Target, the pyrimidine 5'-nucleotidase YjjG from Flavobacteriia (possibly one domain of it): MLAINSLTTLFFDLDHTLWDFETNSAMTFQKIFNEEKINFSLERFIETYSPINHDCWKRYRNNKITHQELRVQRLERTFQALEYSCSPELLDRINQRYVDYLSDFTQLFEGTQQLLFKLGKRYEMHIITNGFDTVQYHKMNNSGLQPFFGKVFTAEGVGFKKPSPQIFEFALNDTGKKASESLMIGDSLEADVEGALNVSMQAIHFNSHGESVHNLCPIVYSMKELERLLL

Starting nanobody (VHH): QVQLQESGGGLVQAGGSLRLSCAASGIIISEAPAAWYRQTPGKQRERIAIIHLRGSLNYVDSVKGRFTISRDDAKNTMYLQMNSLIPEDTAVYYCNLLAEIRGKIYSFWGRGTQVTVSS

A model of the two together, with the target as the first chain:
Amino acid sequence: MLAINSLTTLFFDLDHTLWDFETNSAMTFQKIFNEEKINFSLERFIETYSPINHDCWKRYRNNKITHQELRVQRLERTFQALEYSCSPELLDRINQRYVDYLSDFTQLFEGTQQLLFKLGKRYEMHIITNGFDTVQYHKMNNSGLQPFFGKVFTAEGVGFKKPSPQIFEFALNDTGKKASESLMIGDSLEADVEGALNVSMQAIHFNSHGESVHNLCPIVYSMKELERLLL
Amino acid sequence: QVQLQESGGGLVQAGGSLRLSCAASGIIISEAPAAWYRQTPGKQRERIAIIHLRGSLNYVDSVKGRFTISRDDAKNTMYLQMNSLIPEDTAVYYCNLLAEIRGKIYSFWGRGTQVTVSS
């Protein structure tokens, strides 16, 4: 059960919590397919790509492939499964353009700006993210999120990443806020939820991409559900 | 219908002070988050100070202790007091407000005012 009456301050993760990474990724591939004149269903590509990409990330985490191999293999395997002939030169261009274009897309989860405006009347709001200063700044600026948040704490800027207690403790100290009056909202069970609980903050799990259910804190699946907990 | 007009910029020597004003019409400044941004050539706009709806103030480190954001609700005007200016403060300064119109959130900007700090 959340202790709402004591809360003054919300800390949000950015990717998969406010910034709709999956939608922006799909839009990035759409742009690339248009530019490269790839005459293939984006929907079928994404449906094939998603499980392959998940498997490649699992193999990468388990040290079975390198990051470079992950980038190449997920595309190779996807086009092979779709029986689409793709040259090594085309694969390389797709990889490079994906990296170059992703942060240009600006989709937020439905209702995000409206909810943040309402929350800002009641709470101070800040960002804690494992991303890089410049990349996260561009995402926030391009998507219109900047005005809602006081400070942005990045792993790069602080020198520690979630779930490390140091990034949470730094954010609390720099904002002058107590853990007992602060709540973390994020999509990662380990990095966001467990990280915040370990420093005695409250947490809400914004389960945007299918993590297992748990009993550590409330789980929400939409901005409307988040609103009901905090307003 | 929402209009923001910055004023108070100009040329000042290092160590000097300026006070910027942002007069708002078509929106009540106390009902929106209100901020000052600045932009140097070749860089994106940087938010340097904000008044949140609940009245708390936040500043980027580079201006903290030197700049003060405030507002006068009766005049519907936001201010930025800039003290101990340094050449690195040279930029175009913009005021910014958010407003909800028919369930949608819009960001409104002034045209900007140039601040130039000479050594």

The site on the target takes in helical residues from Gln113 to Arg122 and from Tyr137 to Phe148, along with loop and strand residues at 123–126 and 149–151. The nanobody meets it with CDR2, CDR3 and part of its framework. Numbering runs sequentially along each chain and follows no antibody scheme. All structures and mutation effects here come from computer prediction, with nothing measured.

Step 1 puts glutamate in place of the binder's Leu98, a CDR3 residue resting on the target's Pro147 and Phe148. Predicted affinity is much lower, and the model cannot place the nanobody with confidence. A carboxylate is probably costly to bury against these nonpolar rings.

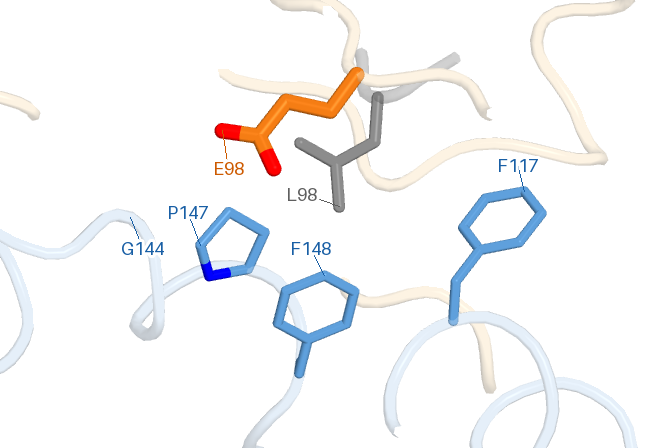
Glutamate in place of Leu98 near the target's Phe117, Pro147 and Phe148, with the old side chain gray, the new one orange and target residues blue. These views use one predicted model apiece and draw its polar contacts as dashes; the text follows the consensus of the predictions, so the two can differ.

Step 2 tries tyrosine in place of His52 in CDR2, which lies against the target's Phe149. Computed binding goes down. No reliable complex emerges, so it is only a guess that the longer side chain lacks room.

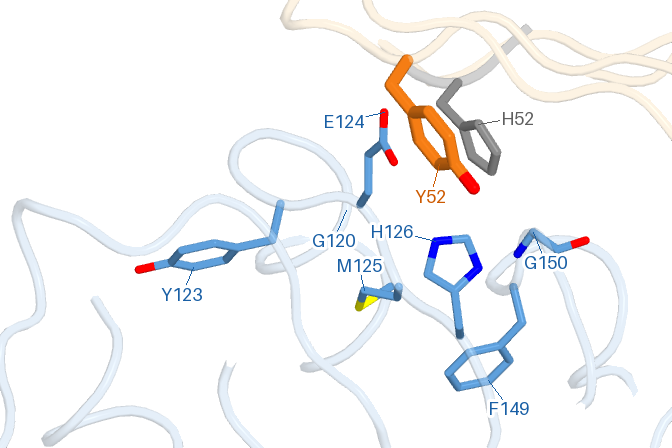
Tyrosine in place of His52, with the target's Tyr123, Glu124, Phe149 and Gly150.

Step 3 has methionine in place of Leu98, the binder's contact with target Pro147 and Phe148. The result is a predicted loss. Methionine keeps both partners and reaches the target's Phe117, but framework Arg45 loses its backbone hydrogen bond to target Tyr137. The longer chain may nudge the nanobody out of position.

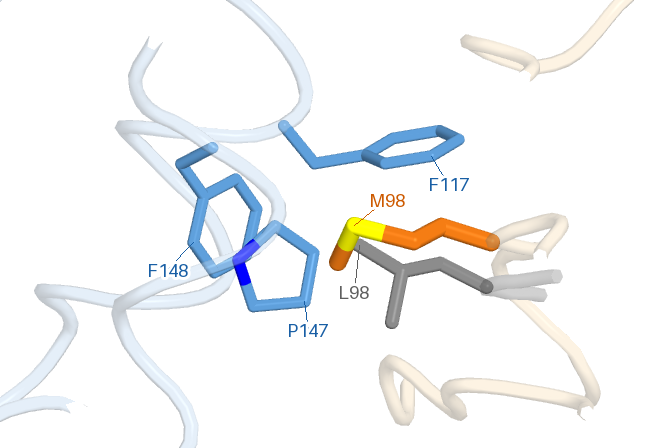
Methionine in place of Leu98, with the target's Phe117, Pro147 and Phe148.

In step 4, glutamine goes in place of CDR2's Asn58, which touches the target's Gly150. The mutation is predicted to be deleterious. The binding arrangement becomes uncertain, leaving no contacts to explain why; a longer, more flexible amide may have nothing to settle against.

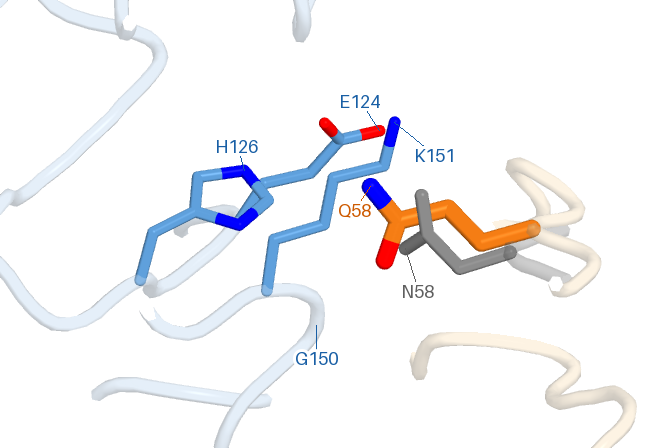
Glutamine in place of Asn58, with the target's Glu124, His126, Gly150 and Lys151.

Step 5 tests histidine in place of the same Asn58, beside target Gly150. Predicted affinity is about unchanged, and asparagine stays. Histidine contacts both Gly150 and Lys151 of the target, but the small polar ring apparently adds too little to matter.

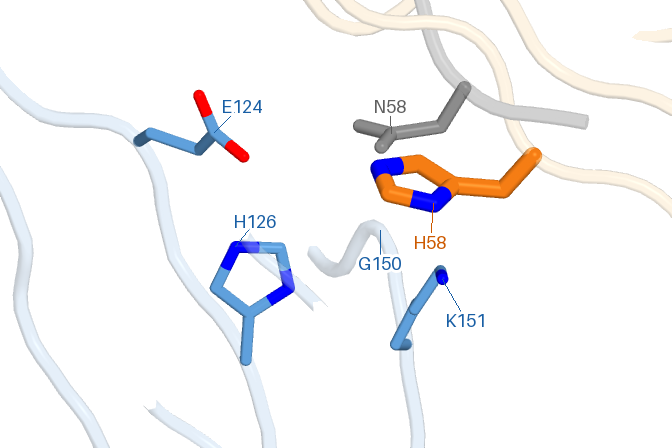
Histidine in place of Asn58, with the target's Glu124, His126, Gly150 and Lys151.

Step 6 moves to CDR1, with valine in place of Glu31, which only grazes the target's Phe117. By the model, this design is far less likely to bind, and it has no dependable docked structure. So faint a contact does not explain the drop, though an effect on the loop's shape is possible.

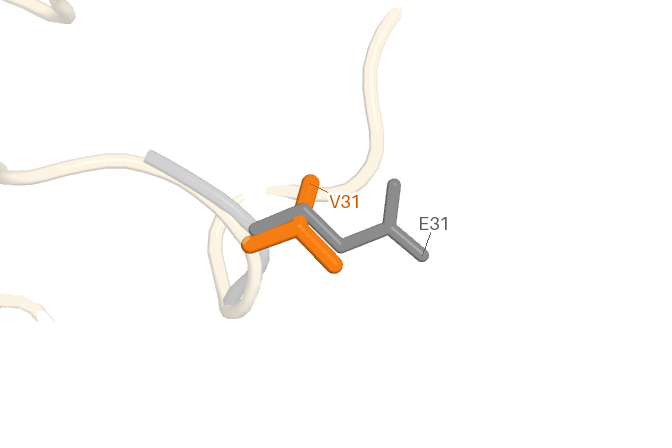
Valine in place of Glu31, with no target residue near enough to be drawn.

Step 7 puts glutamine in place of Asn96 in CDR3, a residue just within reach of the target's Pro147. Computed binding goes up, and this becomes the running best. Gln96 sits against Pro147, while the binder's Arg47 and Asn58 pick up packing with target Gly150 and Lys151, respectively. The extra methylene plausibly closes a gap.

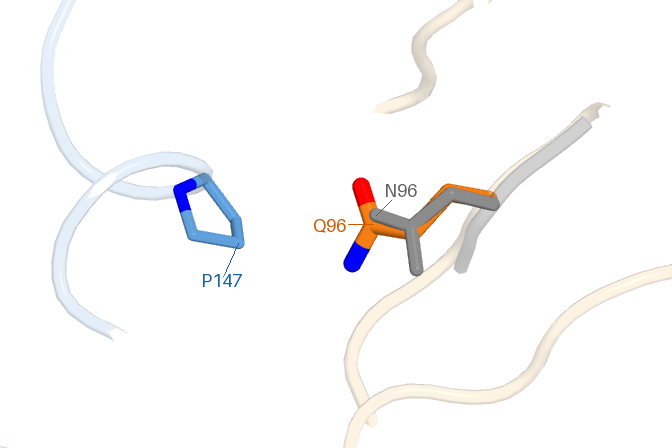
Glutamine in place of Asn96, with the target's Pro147.

Step 8, with Gln96 carried forward, tries glycine in place of CDR3's Ser107, which brushes the target's Pro147. Predicted affinity is lower. Glycine makes no consistent contact with the target, and its backbone freedom may loosen the loop.

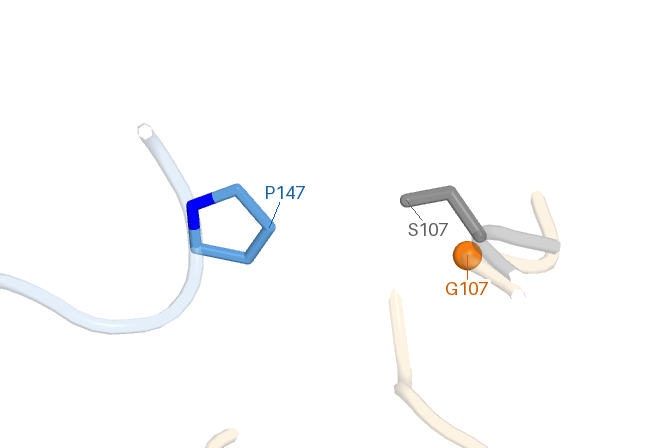
Glycine in place of Ser107, with the target's Pro147.

Step 9 has phenylalanine in place of Leu98, which in the running best meets the target's Phe117, Pro147 and Phe148. A large predicted loss follows, with no trustworthy model of the complex. Taken with the methionine result, this suggests a nonpolar space that takes extra length or bulk poorly.

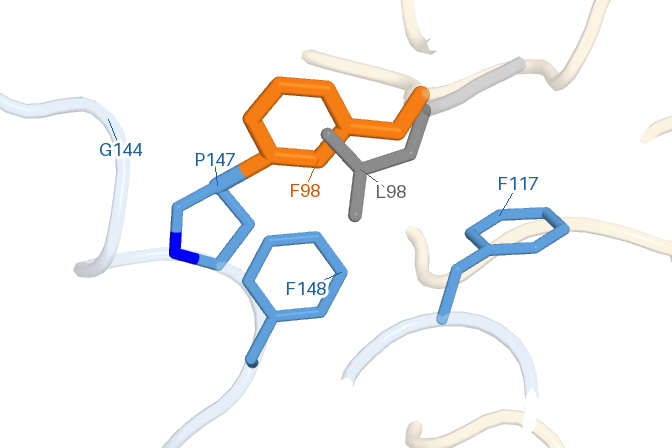
Phenylalanine in place of Leu98, with the target's Phe117, Pro147 and Phe148.

In step 10, leucine goes in place of Ile105, a CDR3 residue lying across the target's Gln113, Gln114, Phe117 and Phe148. Computed binding falls sharply. Leucine loses Gln114, and other contacts shift: the binder's Leu98 leaves Pro147 as Ile50 meets it, and Arg47 trades packing on Gly150 for Gln146. Since the two side chains are isomers, the position of the branch probably matters.

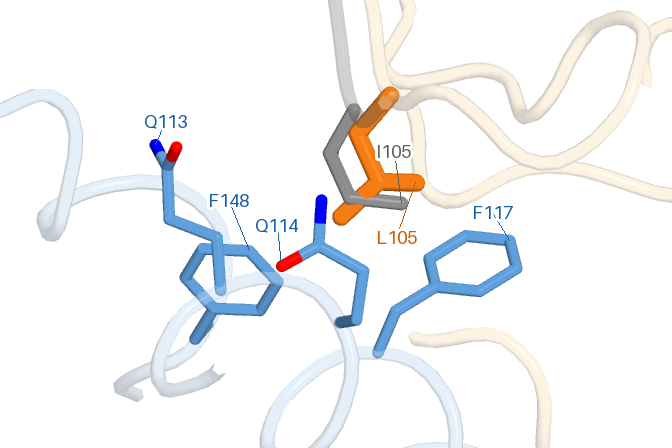
Leucine in place of Ile105, with the target's Gln113, Gln114, Phe117 and Phe148.

Step 11 tests tyrosine in place of Ile105, at the same patch of target Gln113, Gln114, Phe117 and Phe148. It is predicted to be strongly deleterious, and the nanobody's placement is unresolved. Like leucine, tyrosine lacks isoleucine's β-branch, and its ring may also be too large.

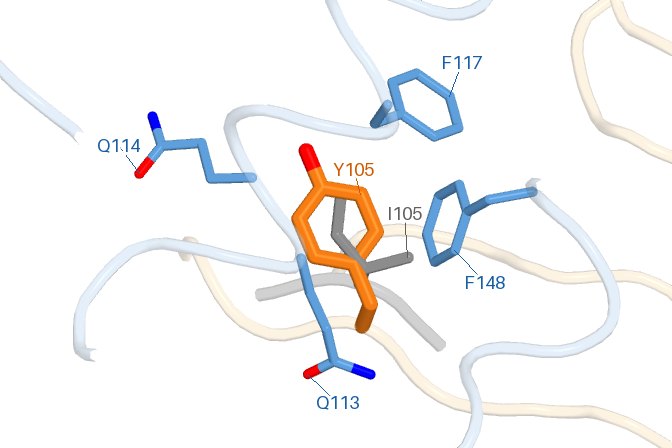
Tyrosine in place of Ile105, with the target's Gln113, Gln114, Phe117 and Phe148.

Step 12 puts valine in place of Leu98, against the target's Phe117, Pro147 and Phe148. The design is more likely to bind, by the model, and takes over as the running best. Valine keeps all these partners. The binder's Pro33 gains contact with Phe117 and its Ile50 with Pro147, and Gln44 forms a hydrogen bond to target Asn142, although Arg47 no longer packs against Gly150, nor Gln96 against Pro147. A compact nonpolar side chain may let the surfaces settle together, which would fit the losses with glutamate, methionine and phenylalanine.

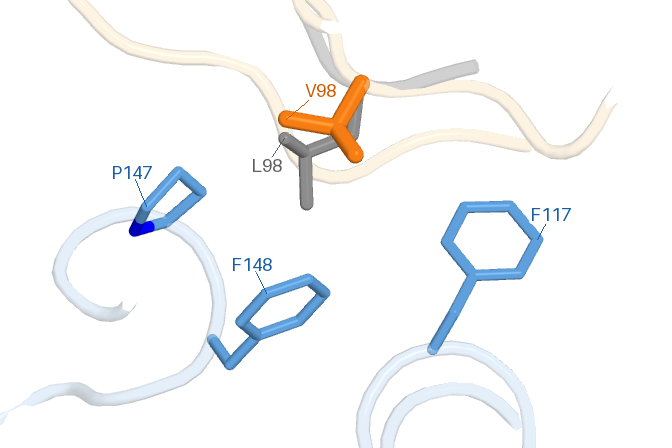
Valine in place of Leu98, with the target's Phe117, Pro147 and Phe148.

Step 13, on the design carrying Gln96 and Val98, tries phenylalanine in place of CDR3's Ala99, which skims the target's Phe117. The mutation is predicted to be neutral and is not kept. The ring's contact with Phe117 is just as marginal, though the binder's Leu53 now reaches that residue. Position 99 probably points mostly away from the interface.

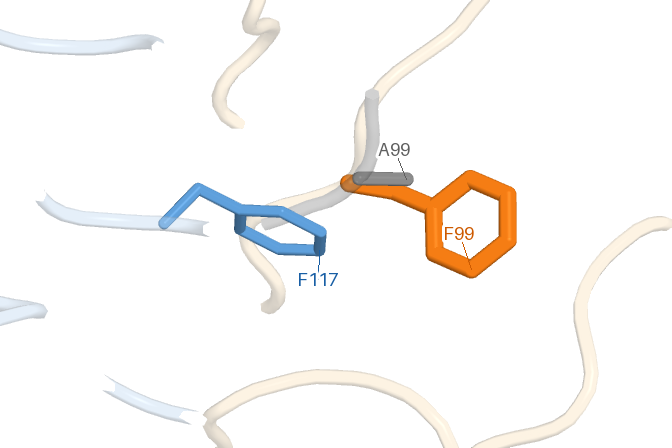
Phenylalanine in place of Ala99, with the target's Phe117.

Step 14 has phenylalanine in place of Asn58, whose partner on the target is Gly150. Predicted affinity is higher, so Phe58 joins the running best. The ring spreads over the target's Glu124, His126, Gly150 and Lys151. These are mostly polar residues, but their carbon portions offer a packing surface. A broad, rigid ring seems to cover it better than the smaller histidine or the flexible glutamine.

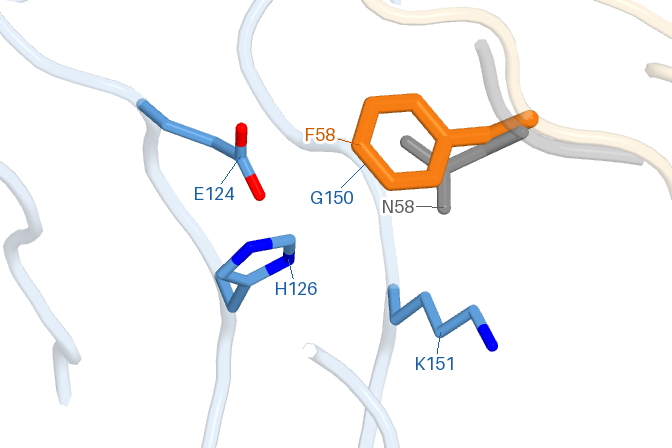
Phenylalanine in place of Asn58, with the target's Glu124, His126, Gly150 and Lys151.

In step 15, tyrosine goes in place of Arg54. This CDR2 arginine lies along the target's Lys121, Arg122 and Tyr123 and hydrogen-bonds to the backbone of Arg122. Computed binding goes down. Tyr54 contacts Arg122, Tyr123 and Glu124 and makes a main-chain hydrogen bond with Gly120, but gives up Lys121 and the bond to Arg122. Arginine's reach and hydrogen-bond donors seem to suit this helix end, despite the positive charges nearby.

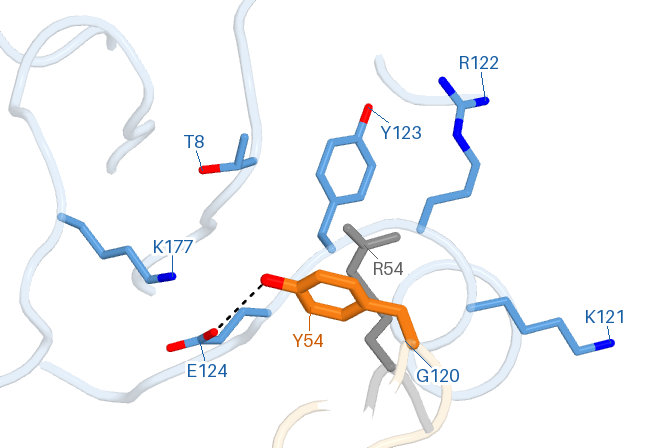
Tyrosine in place of Arg54, with the target's Gly120, Lys121, Arg122, Tyr123 and Glu124.

Step 16 puts isoleucine in place of CDR1's Pro33, which contacts the target's Phe117 and Pro147. This brings a predicted gain and a new running best. Ile33 keeps those contacts and adds Phe148, which the binder's Val98 gives up. In CDR2, His52 gains a hydrogen bond to the Pro147 backbone, Leu53 meets Phe117 and Arg54 meets Gly120, while Ser56 loses a hydrogen bond to target Glu124. Isoleucine likely fills the nonpolar patch more completely than proline.

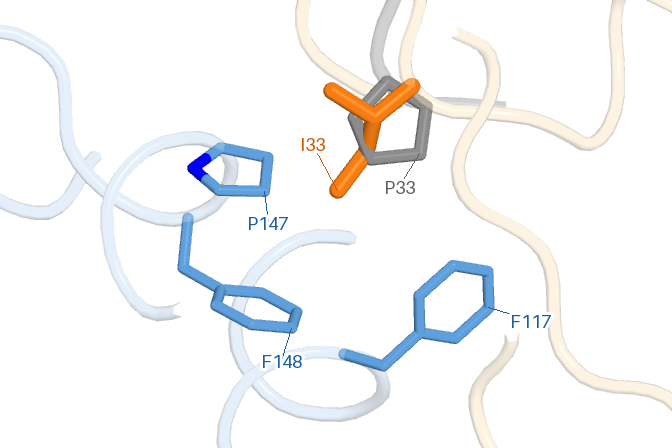
Isoleucine in place of Pro33, with the target's Phe117, Pro147 and Phe148.

The best design overall carries Ile33, Phe58, Gln96 and Val98. Its interface is modelled with confidence, and its predicted affinity is far higher than at the start.

Final nanobody: QVQLQESGGGLVQAGGSLRLSCAASGIIISEAIAAWYRQTPGKQRERIAIIHLRGSLFYVDSVKGRFTISRDDAKNTMYLQMNSLIPEDTAVYYCQLVAEIRGKIYSFWGRGTQVTVSS

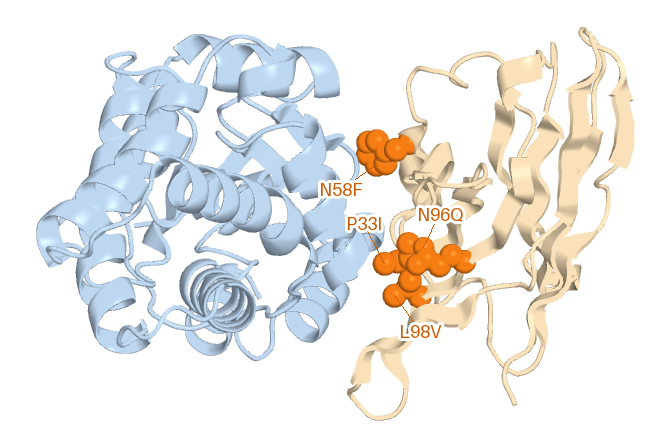
The whole final complex, with the target pale blue, the binder pale orange and the side chains that differ from the start as orange spheres.

The predictions favor a binder that covers the target's Phe117, Pro147 and Phe148 with compact, β-branched nonpolar side chains: isoleucine at 33, valine at 98 and isoleucine at 105, the last also lying on target Gln113 and Gln114. Beside that patch, they prefer glutamine to asparagine at 96. In CDR2 they favor phenylalanine at 58, across the target's Glu124, His126, Gly150 and Lys151, and the retention of His52 by Phe149 and Arg54 at the Arg122 backbone.

The framework supplies modelled hydrogen bonds, from Arg47 to the backbone of target Gln146, Phe149 and Gly150, from Arg45's backbone to Tyr137, and from Gln44 to Asn141 and Asn142. No step tests these positions, or the like-charge pairing of binder Lys64 with target Lys151.

The predictions argue against negative charge or extra bulk at 98, leucine or tyrosine at 105, tyrosine at 52 or 54, and glutamine at 58. They also favor keeping Glu31 over valine and Ser107 over glycine, so a residue with little target contact is not necessarily free to change.